Side-chain replacements in a nanobody against a putative pterin-4-alpha-carbinolamine dehydratase

The target is a putative pterin-4-alpha-carbinolamine dehydratase, with this sequence: MPRLSEAEIAEQLAQRPDWSLENNEIVRTFRLANFPAAIAFVTHVAFLAEAAGHHPDIDIRYNRVRLALTTHDAGGLTEKDFALAAAIDEIMG

The starting nanobody, numbered sequentially along the chain, is: QVQLQESGGGLVQAGGSLRLSCAASGRTSSILAMGWFRQAPGKEREFVAAITFSYGAIYDADSVKGRFAISRDNAKNTVYLQMNSLKPEDTAVYYCAAATGKGPYNDAGRYDYWGQGTQVTVSS

Predicted structure:
């Protein structure tokens, strides 16, 4: 999967304003209702990630979940990162 | 098909606290998120906070972050706005809103149903 250009990344991020670019990763922090809801959300993300064959870094602090996506094999961001980000956003509606 | 009833508004001194409630009734199974907006005299309606019905994802405006907390009673179609450390600039009519479509939930245009509003007045 080819690495996206800066212009392509900017176009993708414009469509996903809750995600931000940080050091060759796209990142979003979710705040959930409580800790069990955060764990359930992460479990849902895990199923999406496994089905896609592409996995985020996940950091859980109480009701806050930070997800970070990048494509290590490409040395940057690819369409896989944004496709999974979009699928994750769909969980929330 | 969805009715929203706000309660809990009133007069409070600066530094005080107030808790708003919004109960949804009618065809509530279609609701994906509920939120709070406010409108001060002579100003545009502004986003305050929202919570989703799936995993309780929380959104809040920078102006209220750390002072206001939105929550939801999972057993009821009721959301709450706990307002702490109130300031005179928080004085406004607070509106509850419900969205049946997907976000962004900080955008008033995404909300299909609105309450009639409850007045919050913060005196100095």

Every structure and binding outcome described here is computed rather than measured.

The first variant, Y55F in CDR2, is predicted to bind worse than the starting design, which serves as the parent. The binder's Tyr55 rests against the target's helical residues Ala40, Phe41 and Ile91 and hydrogen-bonds to His44, while its backbone pairs with that of target Ala33. Phenylalanine keeps the ring but lacks the hydroxyl, and the variant cannot be placed on the target with confidence. Loss of the bond to His44 is a plausible cause, though there are no reliable new contacts to confirm it. The parent is unchanged.

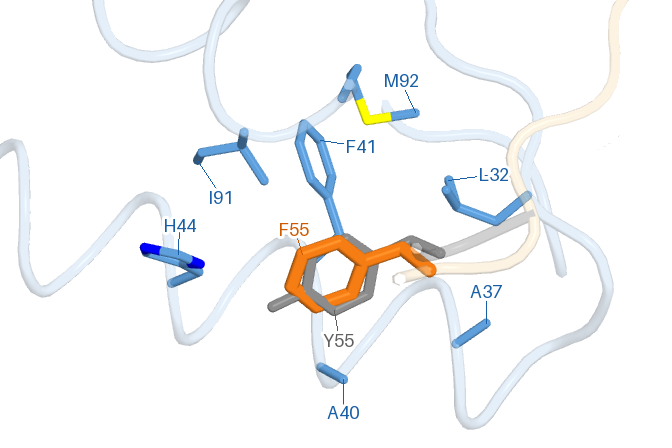
Y55F is shown with the old side chain in gray, the new one in orange and target residues in blue, including Ala40, Phe41, His44 and Ile91. Each close-up shows one of several predicted models, with close polar atoms joined by dashes; some don't hold up in repeat predictions, and the text doesn't count them.

Y55N, at the same position, is predicted to diminish binding. Asparagine can form hydrogen bonds, but it is much shorter than tyrosine and has no ring to lay against target Ala40, Phe41 and Ile91. No dependable binding geometry emerges. Together with the phenylalanine result, this suggests that neither a ring nor a polar group is enough alone, and Tyr55 stays.

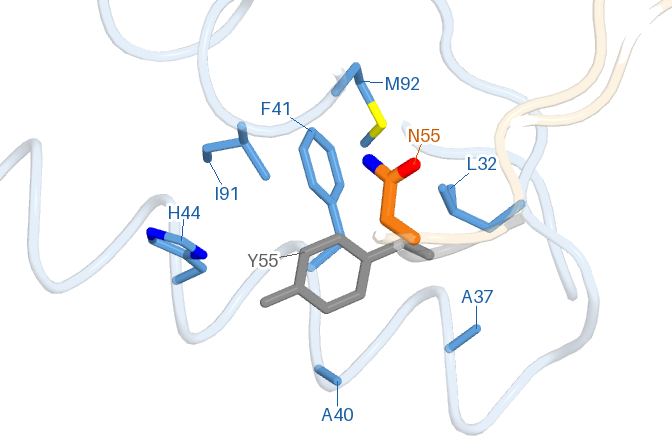
The Y55N variant is laid onto the parent's pose, near target Ala40, Phe41, His44 and Ile91.

The CDR2 replacement I58L is expected to enhance affinity. In the parent, Ile58 lies against Arg31, on a target strand, and the two residues are hydrogen-bonded through their backbones. Leu58 preserves both interactions and also reaches target Leu32. Leucine is the same size as isoleucine but branches farther from the backbone, so the gain probably comes from a nonpolar shape that fits this surface better. The I58L variant becomes the parent.

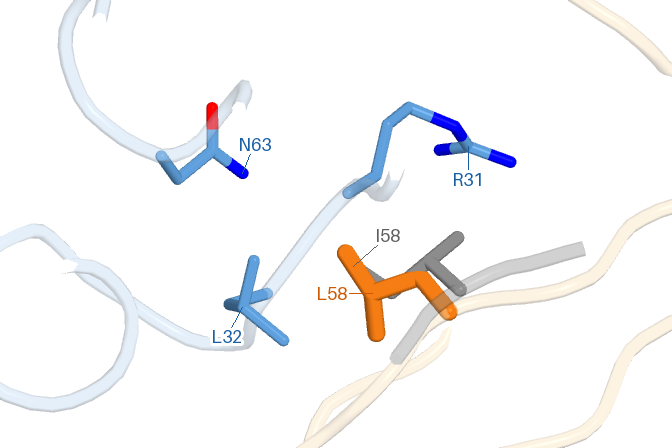
I58L is shown beside target Arg31, Leu32 and Asn63.

With G56T, also in CDR2, the nanobody is predicted to bind far worse. The binder's Gly56 makes a main-chain hydrogen bond with target Ala33, so the two chains run close together here. The threonine variant has no trustworthy placement. Its branched side chain may crowd that close approach, or it may resist a backbone conformation that glycine adopts easily. Gly56 is retained.

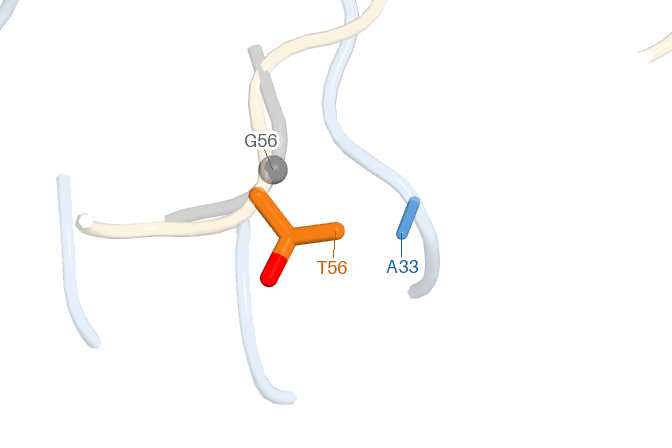
G56T is shown next to target Ala33.

Y55W is predicted to be severely damaging. In the present parent, Tyr55 touches target Met92 as well as Ala40, Phe41 and Ile91, and it still bonds to His44 and the Ala33 backbone. With tryptophan, the arrangement of the complex becomes uncertain. The indole offers more aromatic surface, but it is wider and presents its hydrogen-bond donor in a different place, which probably suits this site poorly. The replacement is dropped.

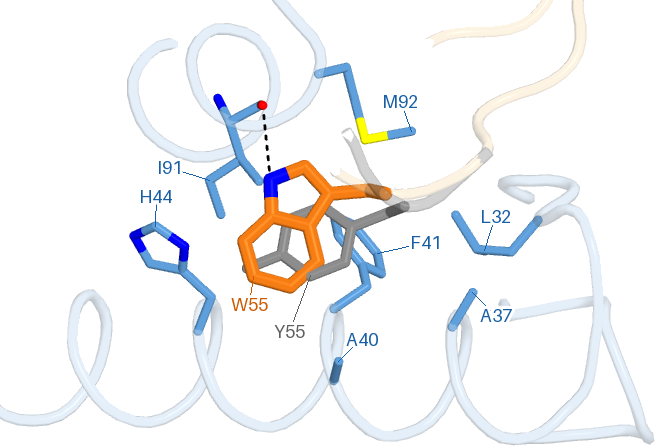
Y55W is shown among target Ala40, Phe41, His44, Ile91 and Met92.

Y55R is expected to reduce affinity sharply. Arginine puts a flexible, positively charged side chain where the tyrosine ring meets the nonpolar target residues Ala40, Phe41, Ile91 and Met92. Burying a charge without an acidic partner is generally costly. That may be the problem here, although the variant yields no reliable complex to inspect. The parent still carries only I58L.

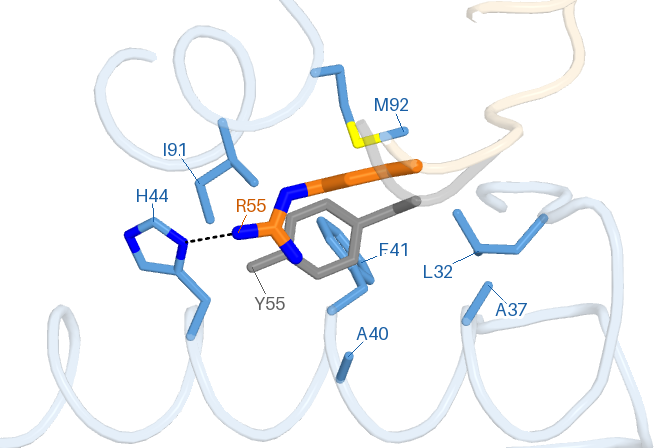
Y55R is shown with target Ala40, Phe41, His44, Ile91 and Met92.

S54I, in CDR2, is predicted to boost binding. The binder's small, polar Ser54 only grazes target Ile91 and Met92, at the end of a helix, whereas Ile54 settles against Met92. The larger hydrocarbon side chain probably helps by covering nonpolar surface that serine leaves exposed. S54I joins I58L in the parent.

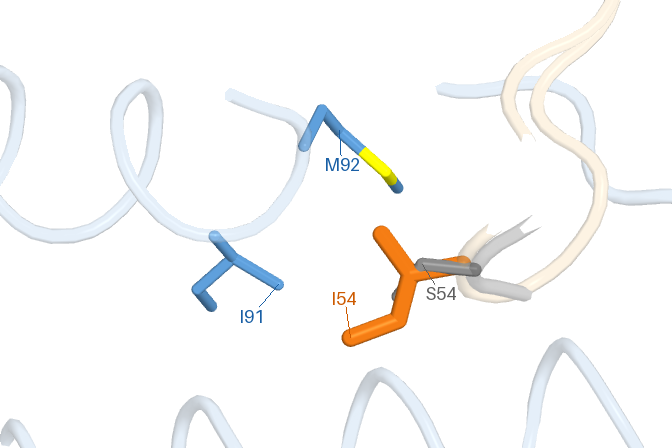
S54I is shown beside target Ile91 and Met92.

In CDR3, Y105R is predicted to be advantageous. Tyr105 in this parent makes only glancing contact with target Met92 and Gly93. Arg105 instead forms a salt bridge with Asp18, in a target loop. It also comes near the like charge of target Arg28, but the outcome suggests that the attraction outweighs that repulsion. The parent is now S54I/I58L/Y105R.

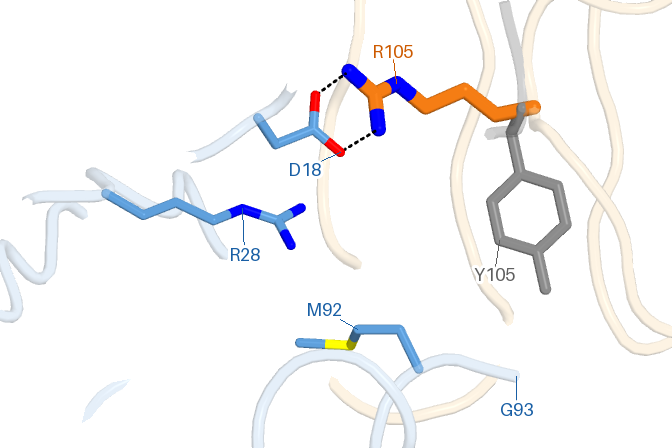
Y105R is shown with target Asp18, Arg28, Met92 and Gly93.

Y55R, made this time in the updated parent, is again predicted to bind much worse. The tyrosine it replaces nestles against target Ala40, Phe41, His44, Ile91 and Met92, with its hydrogen bonds to His44 and Ala33 intact. Arginine once more leaves the binding mode unresolved. The gains at binder positions 54 and 105 apparently cannot make up for exchanging this ring for a charged chain, and the parent stands.

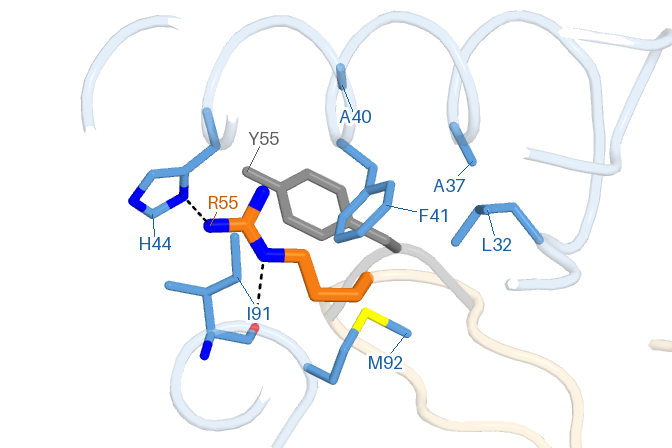
Y55R in the updated parent is shown near target Ala40, Phe41, His44, Ile91 and Met92.

The CDR3 charge reversal R110E is predicted to diminish binding. The binder's Arg110 merely brushes target Gly93, and Glu110 has no persistent contact with the target. The clearer change is at binder Arg105, which loses its salt bridge to Asp18, leaves the vicinity of Arg28 and hydrogen-bonds to the Gly93 backbone. Position 110 may therefore act indirectly, by influencing where CDR3 presents Arg105. The variant is set aside.

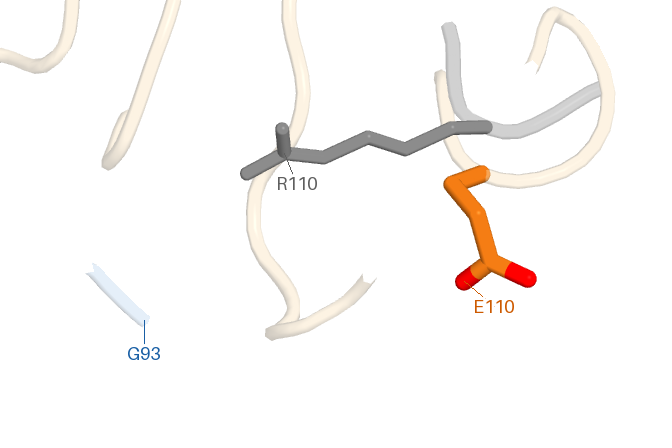
R110E is shown near target Gly93.

Affinity is also expected to fall with R110Q. Neutral glutamine gives up the faint contact with target Gly93, and binder Arg105 again trades its place near Asp18 and Arg28 for a bond to the Gly93 backbone. Because an acidic and a neutral residue produce the same shift, the likelier cause is the loss of arginine rather than the arrival of a negative charge. Arg110 is kept.

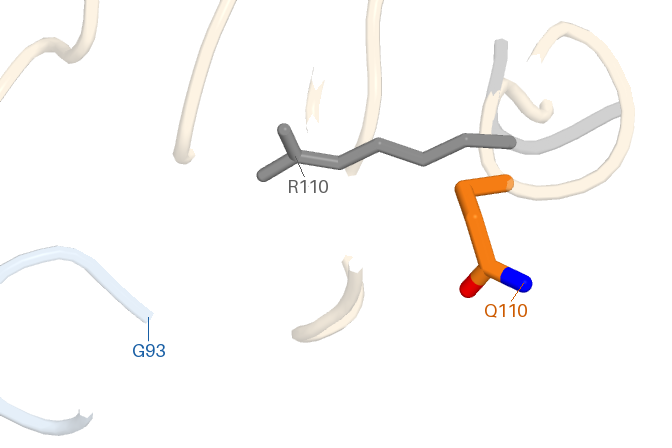
R110Q is shown alongside target Gly93.

Y55S is predicted to diminish binding greatly. Serine has a hydroxyl, as tyrosine does, but holds it close to the backbone. From there it is unlikely to reach target His44, and it offers little to cover Ala40, Phe41, Ile91 and Met92. This reading rests on chemistry, since the variant has no convincing modelled position on the target. The parent keeps Tyr55.

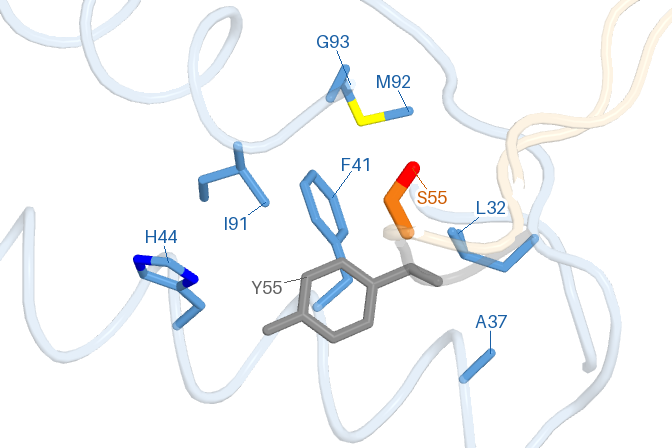
Y55S is shown with target Phe41, His44, Ile91 and Met92.

The CDR2 variant T52I is predicted to bind better. Thr52 scarcely reaches target Met92, while Ile52 sits against it, keeping threonine's branched shape but exchanging the hydroxyl for more hydrocarbon. Nearby binder residues adjust: Tyr55 leaves Met92 and picks up target Leu32, which Leu58 no longer touches. Better nonpolar coverage of Met92 is a reasonable explanation, though this rearrangement may contribute too. T52I is carried forward, giving the parent T52I/S54I/I58L/Y105R.

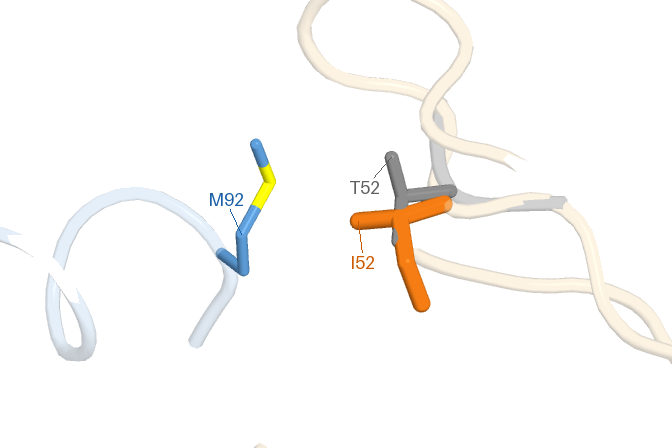
T52I is shown beside target Met92.

Y55H is expected to reduce affinity. Tyr55 now contacts target Leu32, Ala40, Phe41, His44 and Ile91. His55 still lies against Ala40 and Phe41 and hydrogen-bonds to His44, but it loses the rest of that packing and the backbone bond with Ala33. Binder Leu58 meanwhile regains its contact with Leu32. Histidine seems to imitate tyrosine in part, being both aromatic and able to hydrogen-bond, but its smaller ring fills less of the site. It is not adopted.

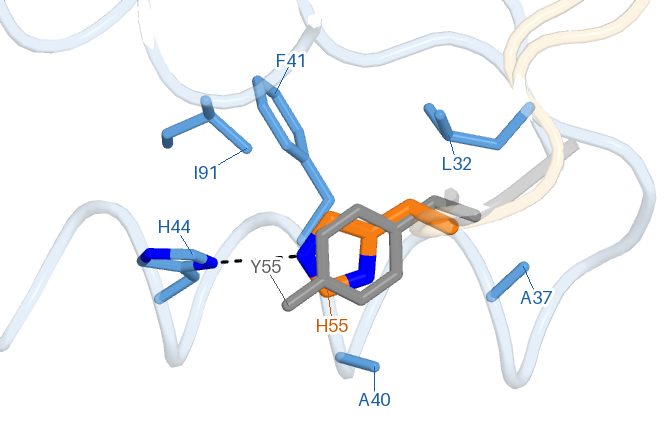
Y55H is shown among target Leu32, Ala40, Phe41, His44 and Ile91.

A57G, in CDR2, is predicted to be damaging. The binder's Ala57 presses against target Met92, whereas Gly57 makes only marginal contact with Arg31, Leu32 and Met92. Removing the methyl group takes away a small piece of nonpolar packing and may also loosen a stretch of backbone that pairs with the target on either side. Ala57 remains in the parent.

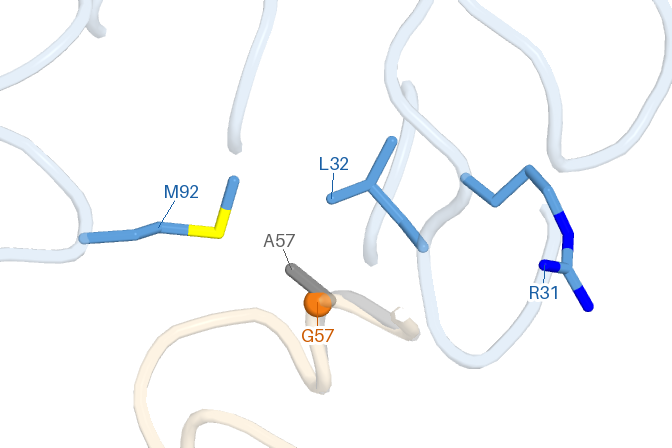
A57G is shown with target Arg31, Leu32 and Met92.

With Y59Q, farther along CDR2, the design is predicted to bind worse. Tyr59 hydrogen-bonds to Arg28 on a target strand, and the shorter glutamine hardly reaches that residue. Binder Arg105 also loses both its salt bridge with Asp18 and its proximity to Arg28. The tyrosine may help organize this charged patch, but its direct and indirect contributions cannot be separated. The replacement is not kept.

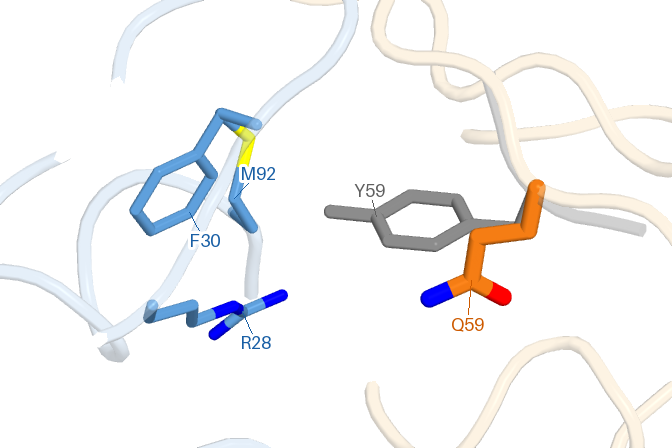
Y59Q is shown near target Arg28, Phe30 and Met92.

The reversion R105Y is expected to reduce affinity by a large margin. The salt bridge to target Asp18 disappears, and the restored tyrosine only skims Met92. Any relief from removing a positive charge near target Arg28 appears too small to compensate. This agrees with the earlier replacement in the opposite direction, and Arg105 stays.

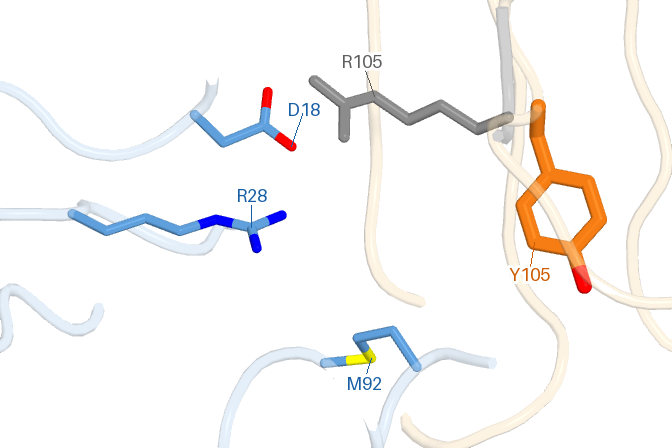
R105Y is shown with target Asp18, Arg28 and Met92.

R105H is predicted to diminish binding. Histidine is shorter than arginine and mostly uncharged at neutral pH, and it makes only a slight contact with target Asp18 in place of the salt bridge. Binder Leu58 gains a backbone hydrogen bond to target Arg31, which does not offset the loss. Both histidine and tyrosine point to a need for reach and positive charge at position 105. The parent is retained.

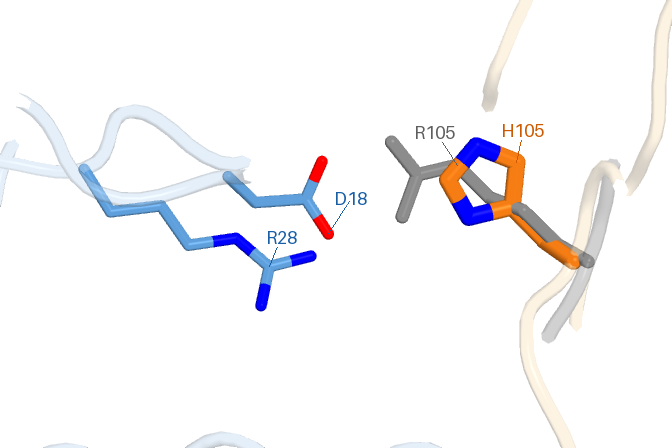
R105H is shown beside target Asp18 and Arg28.

The best design overall is T52I/S54I/I58L/Y105R. It is predicted to bind far better than the starting nanobody, and its interface is modelled with confidence. Its sequence is: QVQLQESGGGLVQAGGSLRLSCAASGRTSSILAMGWFRQAPGKEREFVAAIIFIYGALYDADSVKGRFAISRDNAKNTVYLQMNSLKPEDTAVYYCAAATGKGPRNDAGRYDYWGQGTQVTVSS

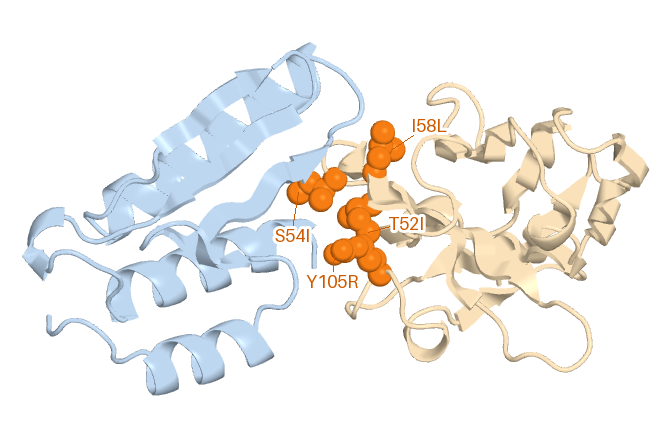
The whole final complex is shown with the target in pale blue, the binder in pale orange and the side chains that differ from the start as orange spheres.

Against this target, the predictions favor an interface carried mainly by CDR2 and centered on tyrosine at binder position 55. That side chain lies among target Leu32, Ala40, Phe41, His44 and Ile91 and hydrogen-bonds to His44, a combination that appears to need both the ring and its polar tip. Around it, the favored residues are isoleucine at binder positions 52 and 54 and alanine at 57, all giving nonpolar cover to target Met92. Binder Gly56 and Leu58 pair their backbones with target Ala33 and Arg31, respectively, and leucine is preferred to isoleucine at 58.

Beyond this nonpolar center, the predictions favor long side chains that complement the target's charged residues: arginine at binder position 105 for Asp18 and tyrosine at 59 for Arg28. Binder Arg110 is also favored despite its minimal contact, possibly because it helps position Arg105. Salt bridges from binder Asp60 to target Arg31 and from binder Lys102 to target Glu90 appear in both the starting and final models, as does a like-charge approach between binder Lys65 and target Arg31, but no variant tests them.

The predictions disfavor exchanging Tyr55 for any of the alternatives tried, whether smaller, bulkier, charged or merely missing the hydroxyl. They also disfavor threonine at 56, removal of the methyl group at 57, and replacements that cost the binder its salt bridge to target Asp18, either directly at 105 or indirectly at 59 or 110.